Student: A tryptophan on a helix marks this site on the target, an excisionase family DNA binding protein from Actinomycetes.

The target sequence is: MTESEKRNTISVTRNTTLPPWLSPRELADHLGLPIQTVYRWNTTGDGPAMAKIGRHVRYRREDVDAWLTARVRSAAA

The starting nanobody, numbered sequentially, is: QVQLQESGGGLVQAGSSLRLACAATGSISGVILMGWYRQAPGKQRGMVAIILTGWFQAYADSVKGRFTISRDNAKNTVYLQMNSLKPEDTATYYCHAESLGGFPRDGKAADYWGQGTQVTVSS

In silico complex, binder last:
Amino acid sequence: MTESEKRNTISVTRNTTLPPWLSPRELADHLGLPIQTVYRWNTTGDGPAMAKIGRHVRYRREDVDAWLTARVRSAAA
Amino acid sequence: QVQLQESGGGLVQAGSSLRLACAATGSISGVILMGWYRQAPGKQRGMVAIILTGWFQAYADSVKGRFTISRDNAKNTVYLQMNSLKPEDTATYYCHAESLGGFPRDGKAADYWGQGTQVTVSS
């Protein structure tokens, strides 16, 4: 079995739609994690890509979706 | 350290349902993903279902529509509802968790596995 065949047997399902932009607190709430875990990712580079909007960190929905998909693909391999 | 405890396996007839549960304890603040894998004798372990949050899930195509993964965050427990079971679903089912960025601060990615629970589906 090739890597392509393994990946082709997986279907991804979403039960909700994320808002277009998320704060760190909103991201933590949607993931069901403590906000401190999301802050830790900003230091380690493990979380979704982040953007600065004024003085605040924000996450674009498409970047969160890409990050989630990558985590699932990695786990399924 | 994350500890995973599976329950709910057994012997059932084809067409029946079972519900597996996996409770996570320990350093769970970084657990971003939980899932179920299965392994039949002579086969490699394969992914069955994965859940990142209560709203983002993935399934092997062979079980989609019959199996449902869900998560109870208050109990730190994931469930696999298995409906319309077939003899080919017979396997040892393993709970899996991936931890990333949890507390304490040495939260590098780590994989944890349960001991497995047997599901046997007779024709």
């Amino acid at each position: 079995m090739t890597e392509s065949e393994k990946r082709n047997t997986i279907s991804v399902t979403r039960n909700t739609t994320l808002p277009p932009w998320l704060s760190p607190r909103e991201l933590a709430d949607h993931l069901g994690l403590p906000i401190q875990t999301v802050y830790r990712w900003n230091t380690t580079g493990d979380g979704p890509a982040m953007a600065k909007i004024g003085r605040h960190v924000r996450y674009r929905r498409e970047d969160v979706d890409a990050w989630l998909t990558a985590r699932v693909r990695s786990a399924a391999a | 350290q994350v500890q995973l405890q599976e329950s709910g396996g057994g012997l059932v007839q084809a067409g029946s349902s079972l519900r597996l549960a996996c409770a996570a304890t320990g350093s769970i603040s970084g657990v971003i993903l939980m899932g179920w894998y299965r392994q039949a004798p002579g086969k490699q372990r394969g992914m069955v279902a994965i859940i990142l949050t209560g709203w983002f899930q993935a399934y092997a195509d062979s079980v989609k529509g019959r199996f449902t993964i869900s998560r109870d965050n208050a109990k730190n427990t994931v469930y696999l509802q298995m409906n319309s079971l077939k003899p080919e679903d017979t396997a040892t089912y393993y709970c899996h968790a991936e931890s990333l960025g949890g507390f304490p601060r040495d939260g590098k990615a780590a994989d944890y596995w349960g001991q497995g629970t047997q599901v046997t589906v007779s024709s």

Tutor: Every structure and outcome here is a computed prediction, unconfirmed by experiment.

Student: The first round makes F56D and L100V in the binder. CDR2's F56 rests on target V12, R14, L68, T69 and V72, and CDR3's L100 meets W41 and D46. Does binding get worse or better?

Tutor: Worse, the prediction says, with no reliable pose. Burying aspartate among nonpolar groups may be costly, though the mutations come together.

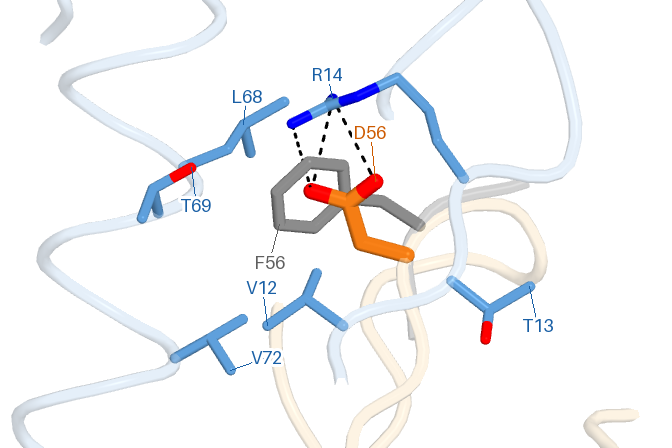
F56D near target V12, L68 and V72, with the old side chain gray, the new orange and the target blue. These views use one predicted model apiece and draw its polar contacts as dashes; the description keeps to bonds found in a majority of the models.

Student: Is L52Y, F56W, G101R and F103Q an upgrade? L52 shares target L68 and V72 with F56, G101 grazes T37, R40 and W41, and F103 touches Q36.

Tutor: No, a predicted downgrade, with uncertain placement. Larger rings might crowd the target helix.

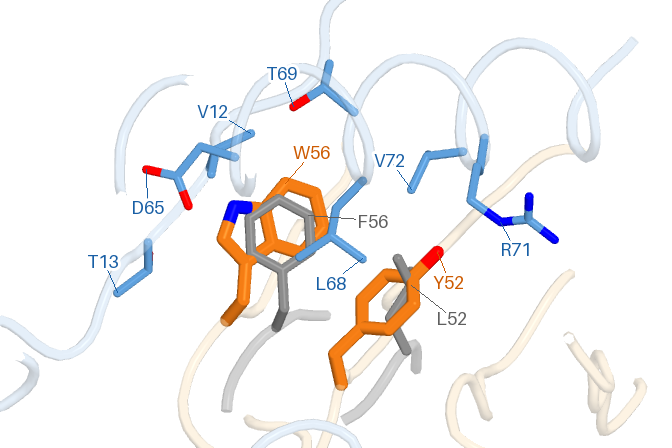
F56W and L52Y near target L68 and V72.

Student: The binder's L33, in CDR1, touches target A75. Is L33M beneficial?

Tutor: No, it is predicted to be inconsequential. Methionine also reaches R71, but a CDR2 hydrogen bond to N15 disappears, perhaps offsetting that.

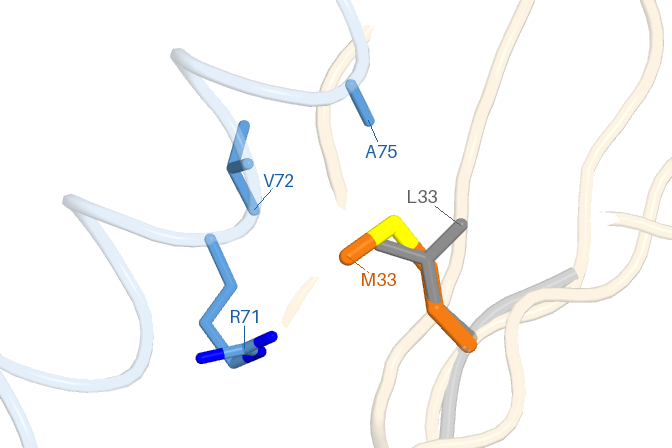
L33M near target R71 and A75.

Student: Q57 pairs backbones with target T13, and E98 forms a salt bridge with R71. Are Q57T and E98L likely to hurt?

Tutor: Yes, they likely do, and the model finds no dependable pose. Leucine cannot form that salt bridge, a plausible cause.

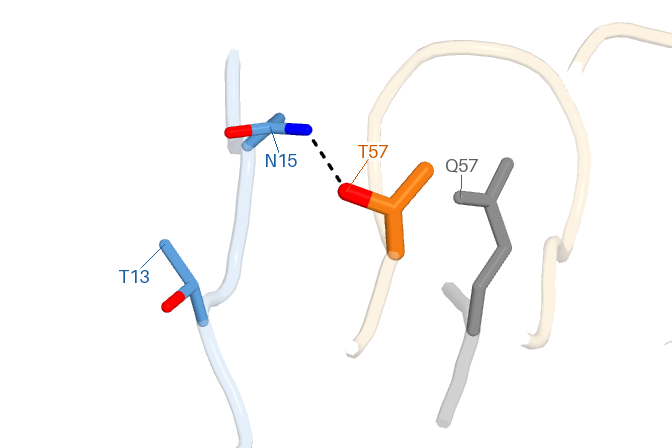
Q57T near target T13 and N15.

Student: W55 lies against target N15, T16, L18, H30 and L68, hydrogen bonding to the N15 and H30 backbones. Would you expect W55G to loosen the hold?

Tutor: Yes, it loosens in the prediction, and the pose becomes unclear. Glycine presumably leaves this partly hydrophobic patch unfilled.

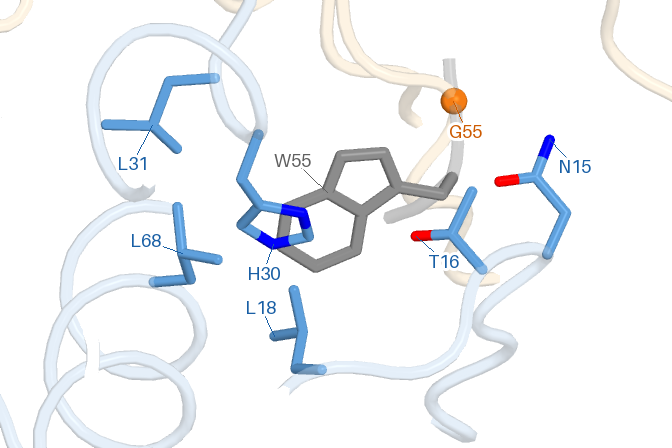
W55G near target L18, H30 and L68.

Student: S29 meets target P34 and T37, T53 touches L31, and the G54 and Q57 backbones bond to N15 and T13. Do S29W, T53W, G54Q and Q57N tighten or loosen the modelled complex?

Tutor: They loosen it, leaving no trustworthy pose. Added bulk may not fit where small residues sat.

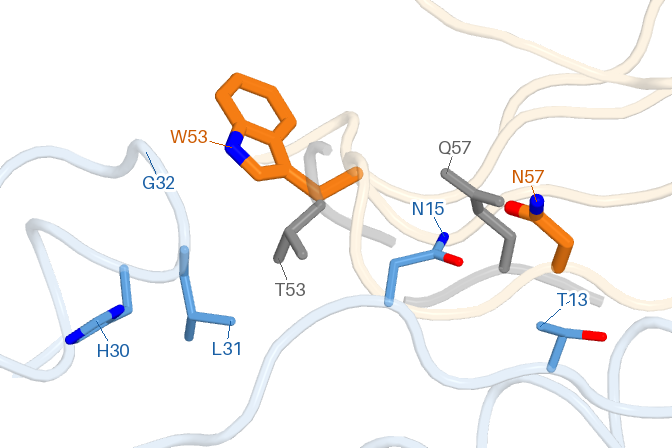
Q57N and T53W near target T13, N15 and L31.

Student: Next come G30E, I50D, L100M and G101T. Both glycines graze target T37, I50 covers A75 and A76, and L100 meets W41 and D46. Worse or better?

Tutor: Worse, most likely, with no settled pose. A charge against those alanines is one suspect.

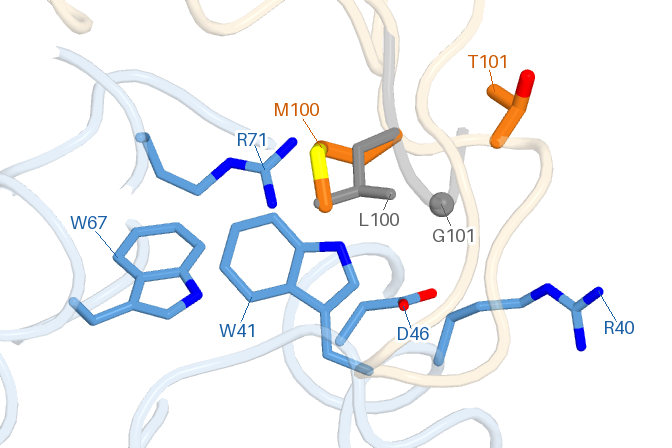
L100M and G101T, laid onto the earlier pose, near target W41 and D46.

Student: F56 still sits among target V12, R14, L68, T69 and V72. Is F56M an upgrade?

Tutor: Yes, a predicted upgrade, and now the best design so far. Methionine keeps those neighbors except T69, while Q57 gains a hydrogen bond to N15 and G54 loses one. A flexible hydrophobic chain may fit between strand and helix more easily than a ring.

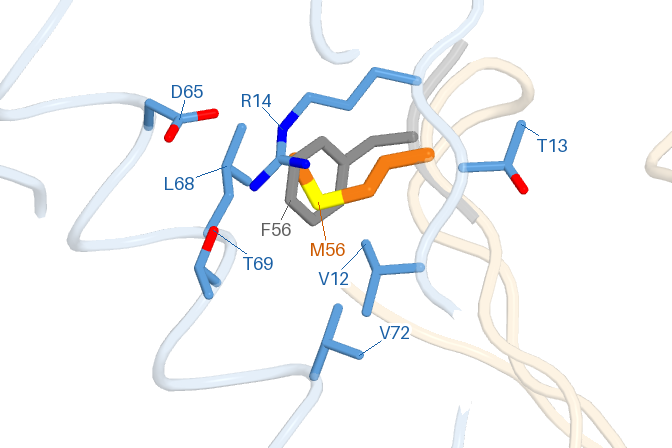
F56M near target V12, R14, L68 and V72.

Student: With M56 kept, are L33F, I50V, A58I and G107H beneficial? The original residues touch target A75, V72, V12 and, faintly, R40, respectively.

Tutor: No, they are predicted to be strongly detrimental. Crowding is possible, but without a credible pose the cause stays open.

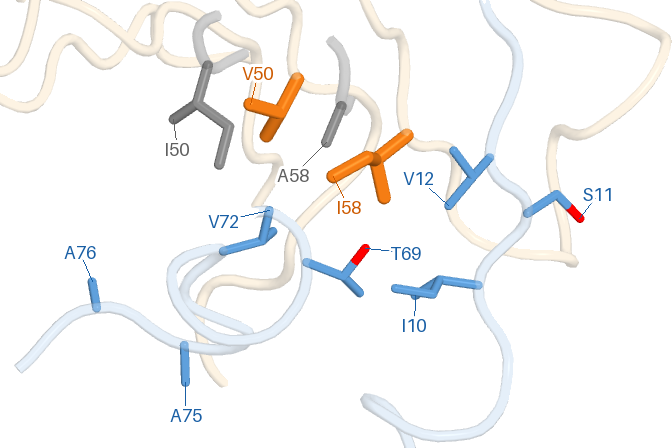
A58I and I50V near target V12 and V72.

Student: L52 leans on target L68 and V72. Is L52F likely to hurt?

Tutor: Yes, it likely hurts. Phenylalanine keeps both partners, but W55 loses its hydrogen bond to H30 as other contacts form. The ring may nudge the loop out of its preferred fit.

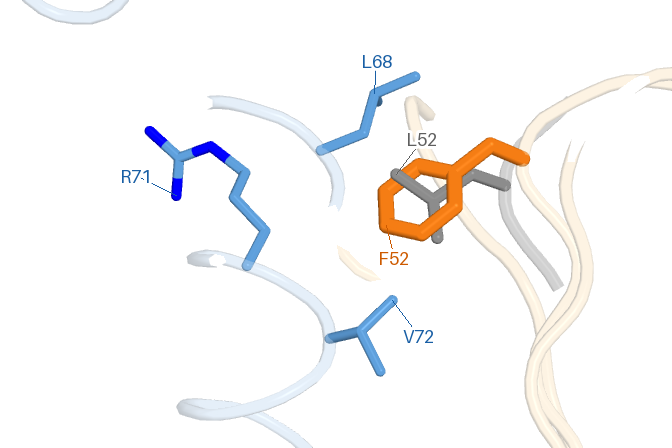
L52F near target L68 and V72.

Student: M56 and A58 touch target V12, L100 now contacts W41, D46, W67 and R71, and R105's backbone bonds to R40. Would M56H, A58S, L100Q and R105D loosen the hold?

Tutor: Yes, the predicted hold loosens greatly, and no convincing pose emerges. Making hydrophobic contacts polar probably contributes.

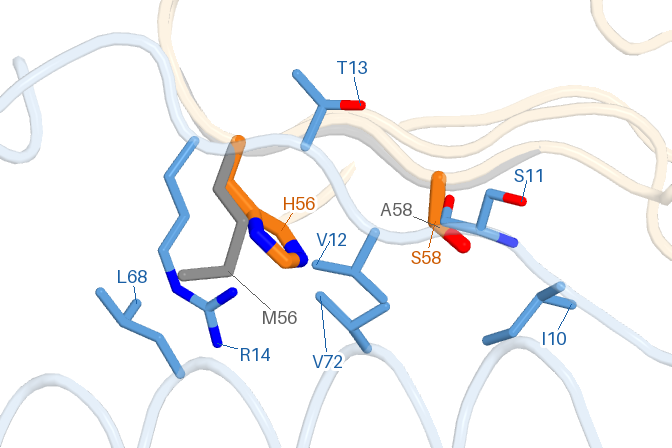
M56H and A58S, laid onto the earlier pose, near target V12 and L68.

Student: L100 has those same partners, and D106 only brushes target R40. Do L100V and D106R tighten or loosen the complex?

Tutor: Neither; the modelled binding is about unchanged. Valine keeps W41 and R71 and adds a backbone bond to W41, while CDR2 loses hydrogen bonds. R106 remains peripheral, so its charge may matter little.

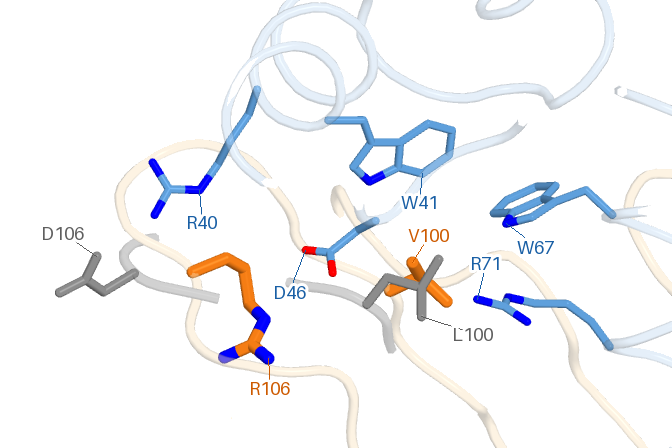
L100V and D106R near target R40 and W41.

Student: L52 covers target L68 and V72, and G101 skims T37, R40 and W41. Is binding worse or better with L52G and G101Y?

Tutor: Much worse, most likely, with the placement unresolved. Glycine removes hydrophobic packing, and tyrosine may strain CDR3.

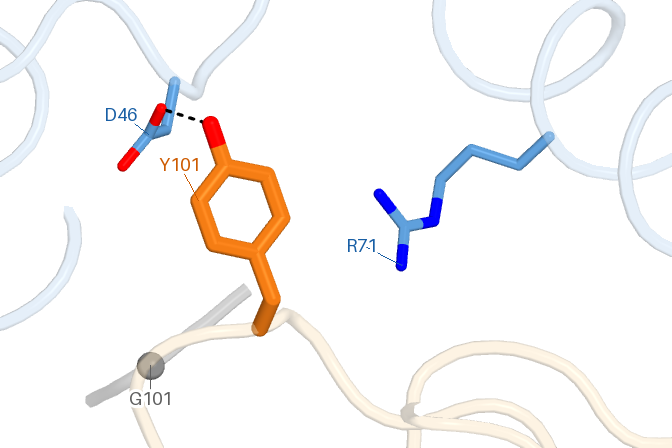
G101Y near target D46 and R71.

Student: G30 hardly reaches target T37, and L100 contacts W41, D46, W67 and R71. Is G30N with L100V an upgrade?

Tutor: Yes, a large predicted upgrade, so both carry forward. N30 hydrogen bonds to T37, as does F103's backbone, while S29 lets go of it. V100 settles against the target's L33 and W41. Since L100V earlier changed little alongside D106R, asparagine may be important, but it is never tried alone.

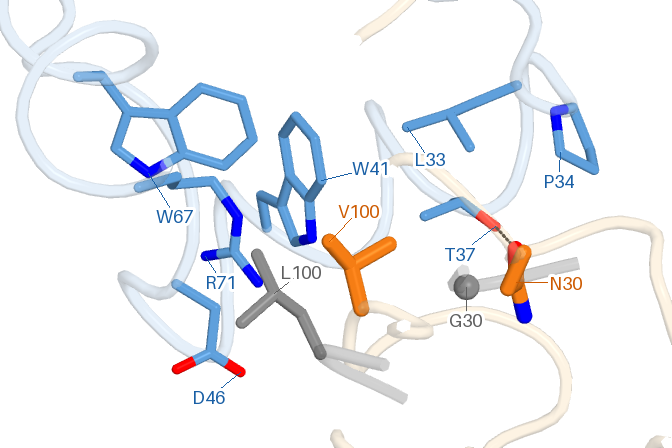
L100V and G30N near target L33, T37 and W41.

Student: Q57 pairs backbones with target T13 and hydrogen bonds to N15. Is Q57T alone beneficial?

Tutor: No, it is inconsequential in the model. The N15 bond goes, but the backbone pairing survives and is probably what matters. That casts more suspicion on E98L in the earlier pair.

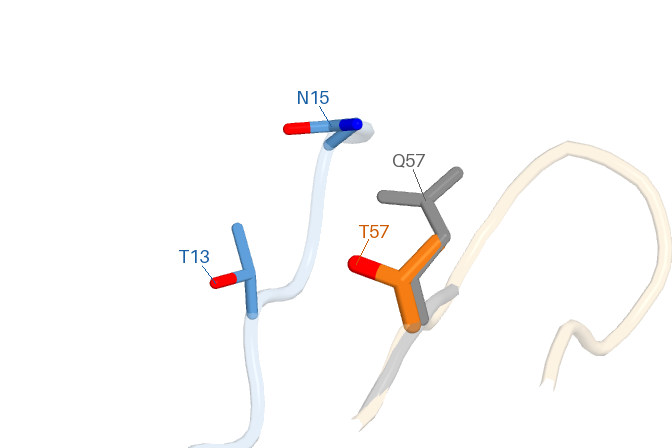
Q57T near target T13 and N15.

Student: G102 lightly touches target T37 and R40. Is G102P likely to hurt?

Tutor: Yes, it likely does. Proline rests on R40, but G101 loses its backbone bond to W41, and S29 leaves P34. This loop may need glycine's flexibility.

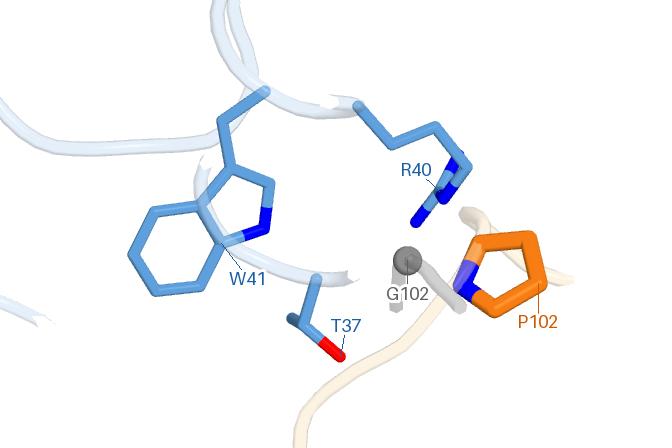
G102P near target R40 and W41.

Student: I32 touches target L33 and W67, W55 covers T16, L18 and L68, Q57 bonds to T13 and N15, and D106 has no lasting contact. Would I32L, W55I, Q57T and D106G loosen the hold?

Tutor: No, the predicted hold tightens, making this the best design so far. L32 meets L31, W67 and R71. I55 keeps the backbone pairing with N15 and lies against L18, H30 and L68, while G54 bonds to T16. Position 55 seems to need hydrophobic bulk without requiring a ring, though the credit is shared.

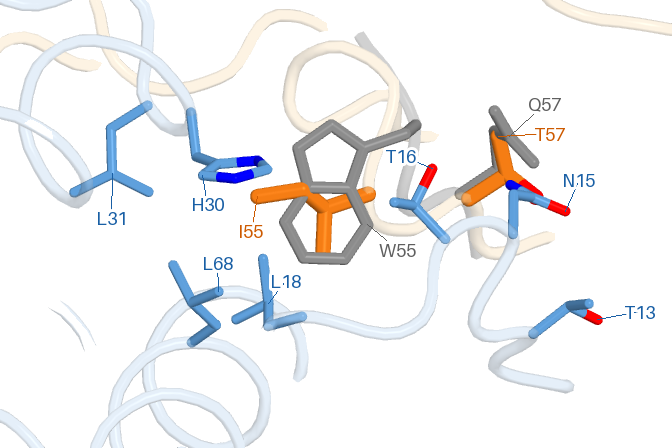
W55I and Q57T near target N15, L18 and L68.

Student: S29 touches target P34, I55 fills the L18 patch, A58 touches V12, and Y59 pairs backbones with S11. Do S29L, I55S, A58T and Y59N tighten or loosen the modelled complex?

Tutor: They loosen it greatly. L29 keeps P34 and T58 finds new contacts, but S55 abandons L18, H30 and L68, and backbone pairing with N15 and S11 is lost. Those losses probably outweigh the gains.

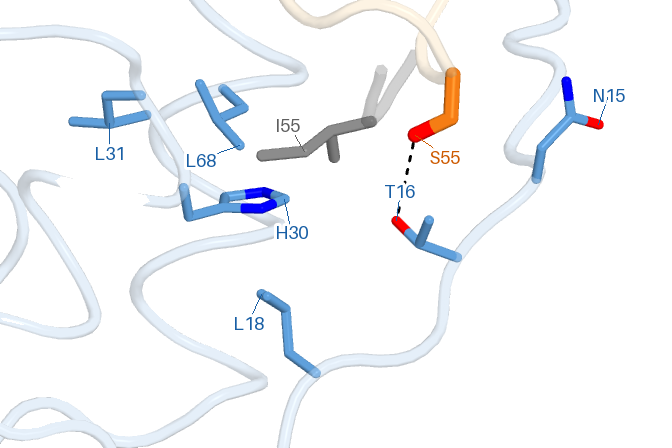
I55S near target N15, L18 and L68.

Student: Which design is best overall?

Tutor: The one carrying G30N, I32L, W55I, F56M, Q57T, L100V and D106G. It has a confident modelled interface and is predicted to bind far better than the start.

Its sequence is: QVQLQESGGGLVQAGSSLRLACAATGSISNVLLMGWYRQAPGKQRGMVAIILTGIMTAYADSVKGRFTISRDNAKNTVYLQMNSLKPEDTATYYCHAESVGGFPRGGKAADYWGQGTQVTVSS

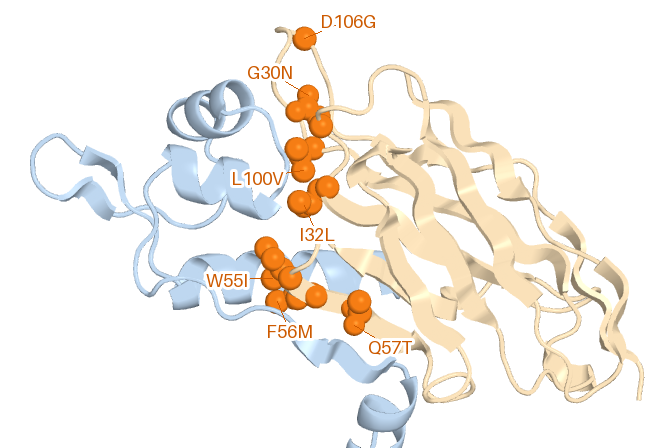
The final complex, with the target pale blue, the binder pale orange and changed side chains as orange spheres.

Student: What does this target want from a binder?

Tutor: The predictions favor a CDR2 backbone paired with target S11, T13 and N15, with flexible or branched hydrophobic side chains beside it: leucine at binder position 52, isoleucine at 55 and methionine at 56, around target L18, L68 and V72. They also favor N30 bonding to T37, V100 against W41 and, more tentatively, E98 opposite R71. They disfavor a ring at 52, glycine at 55 and proline at 102. Combined mutations also caution against polar or charged replacements at 50, 55 and 56.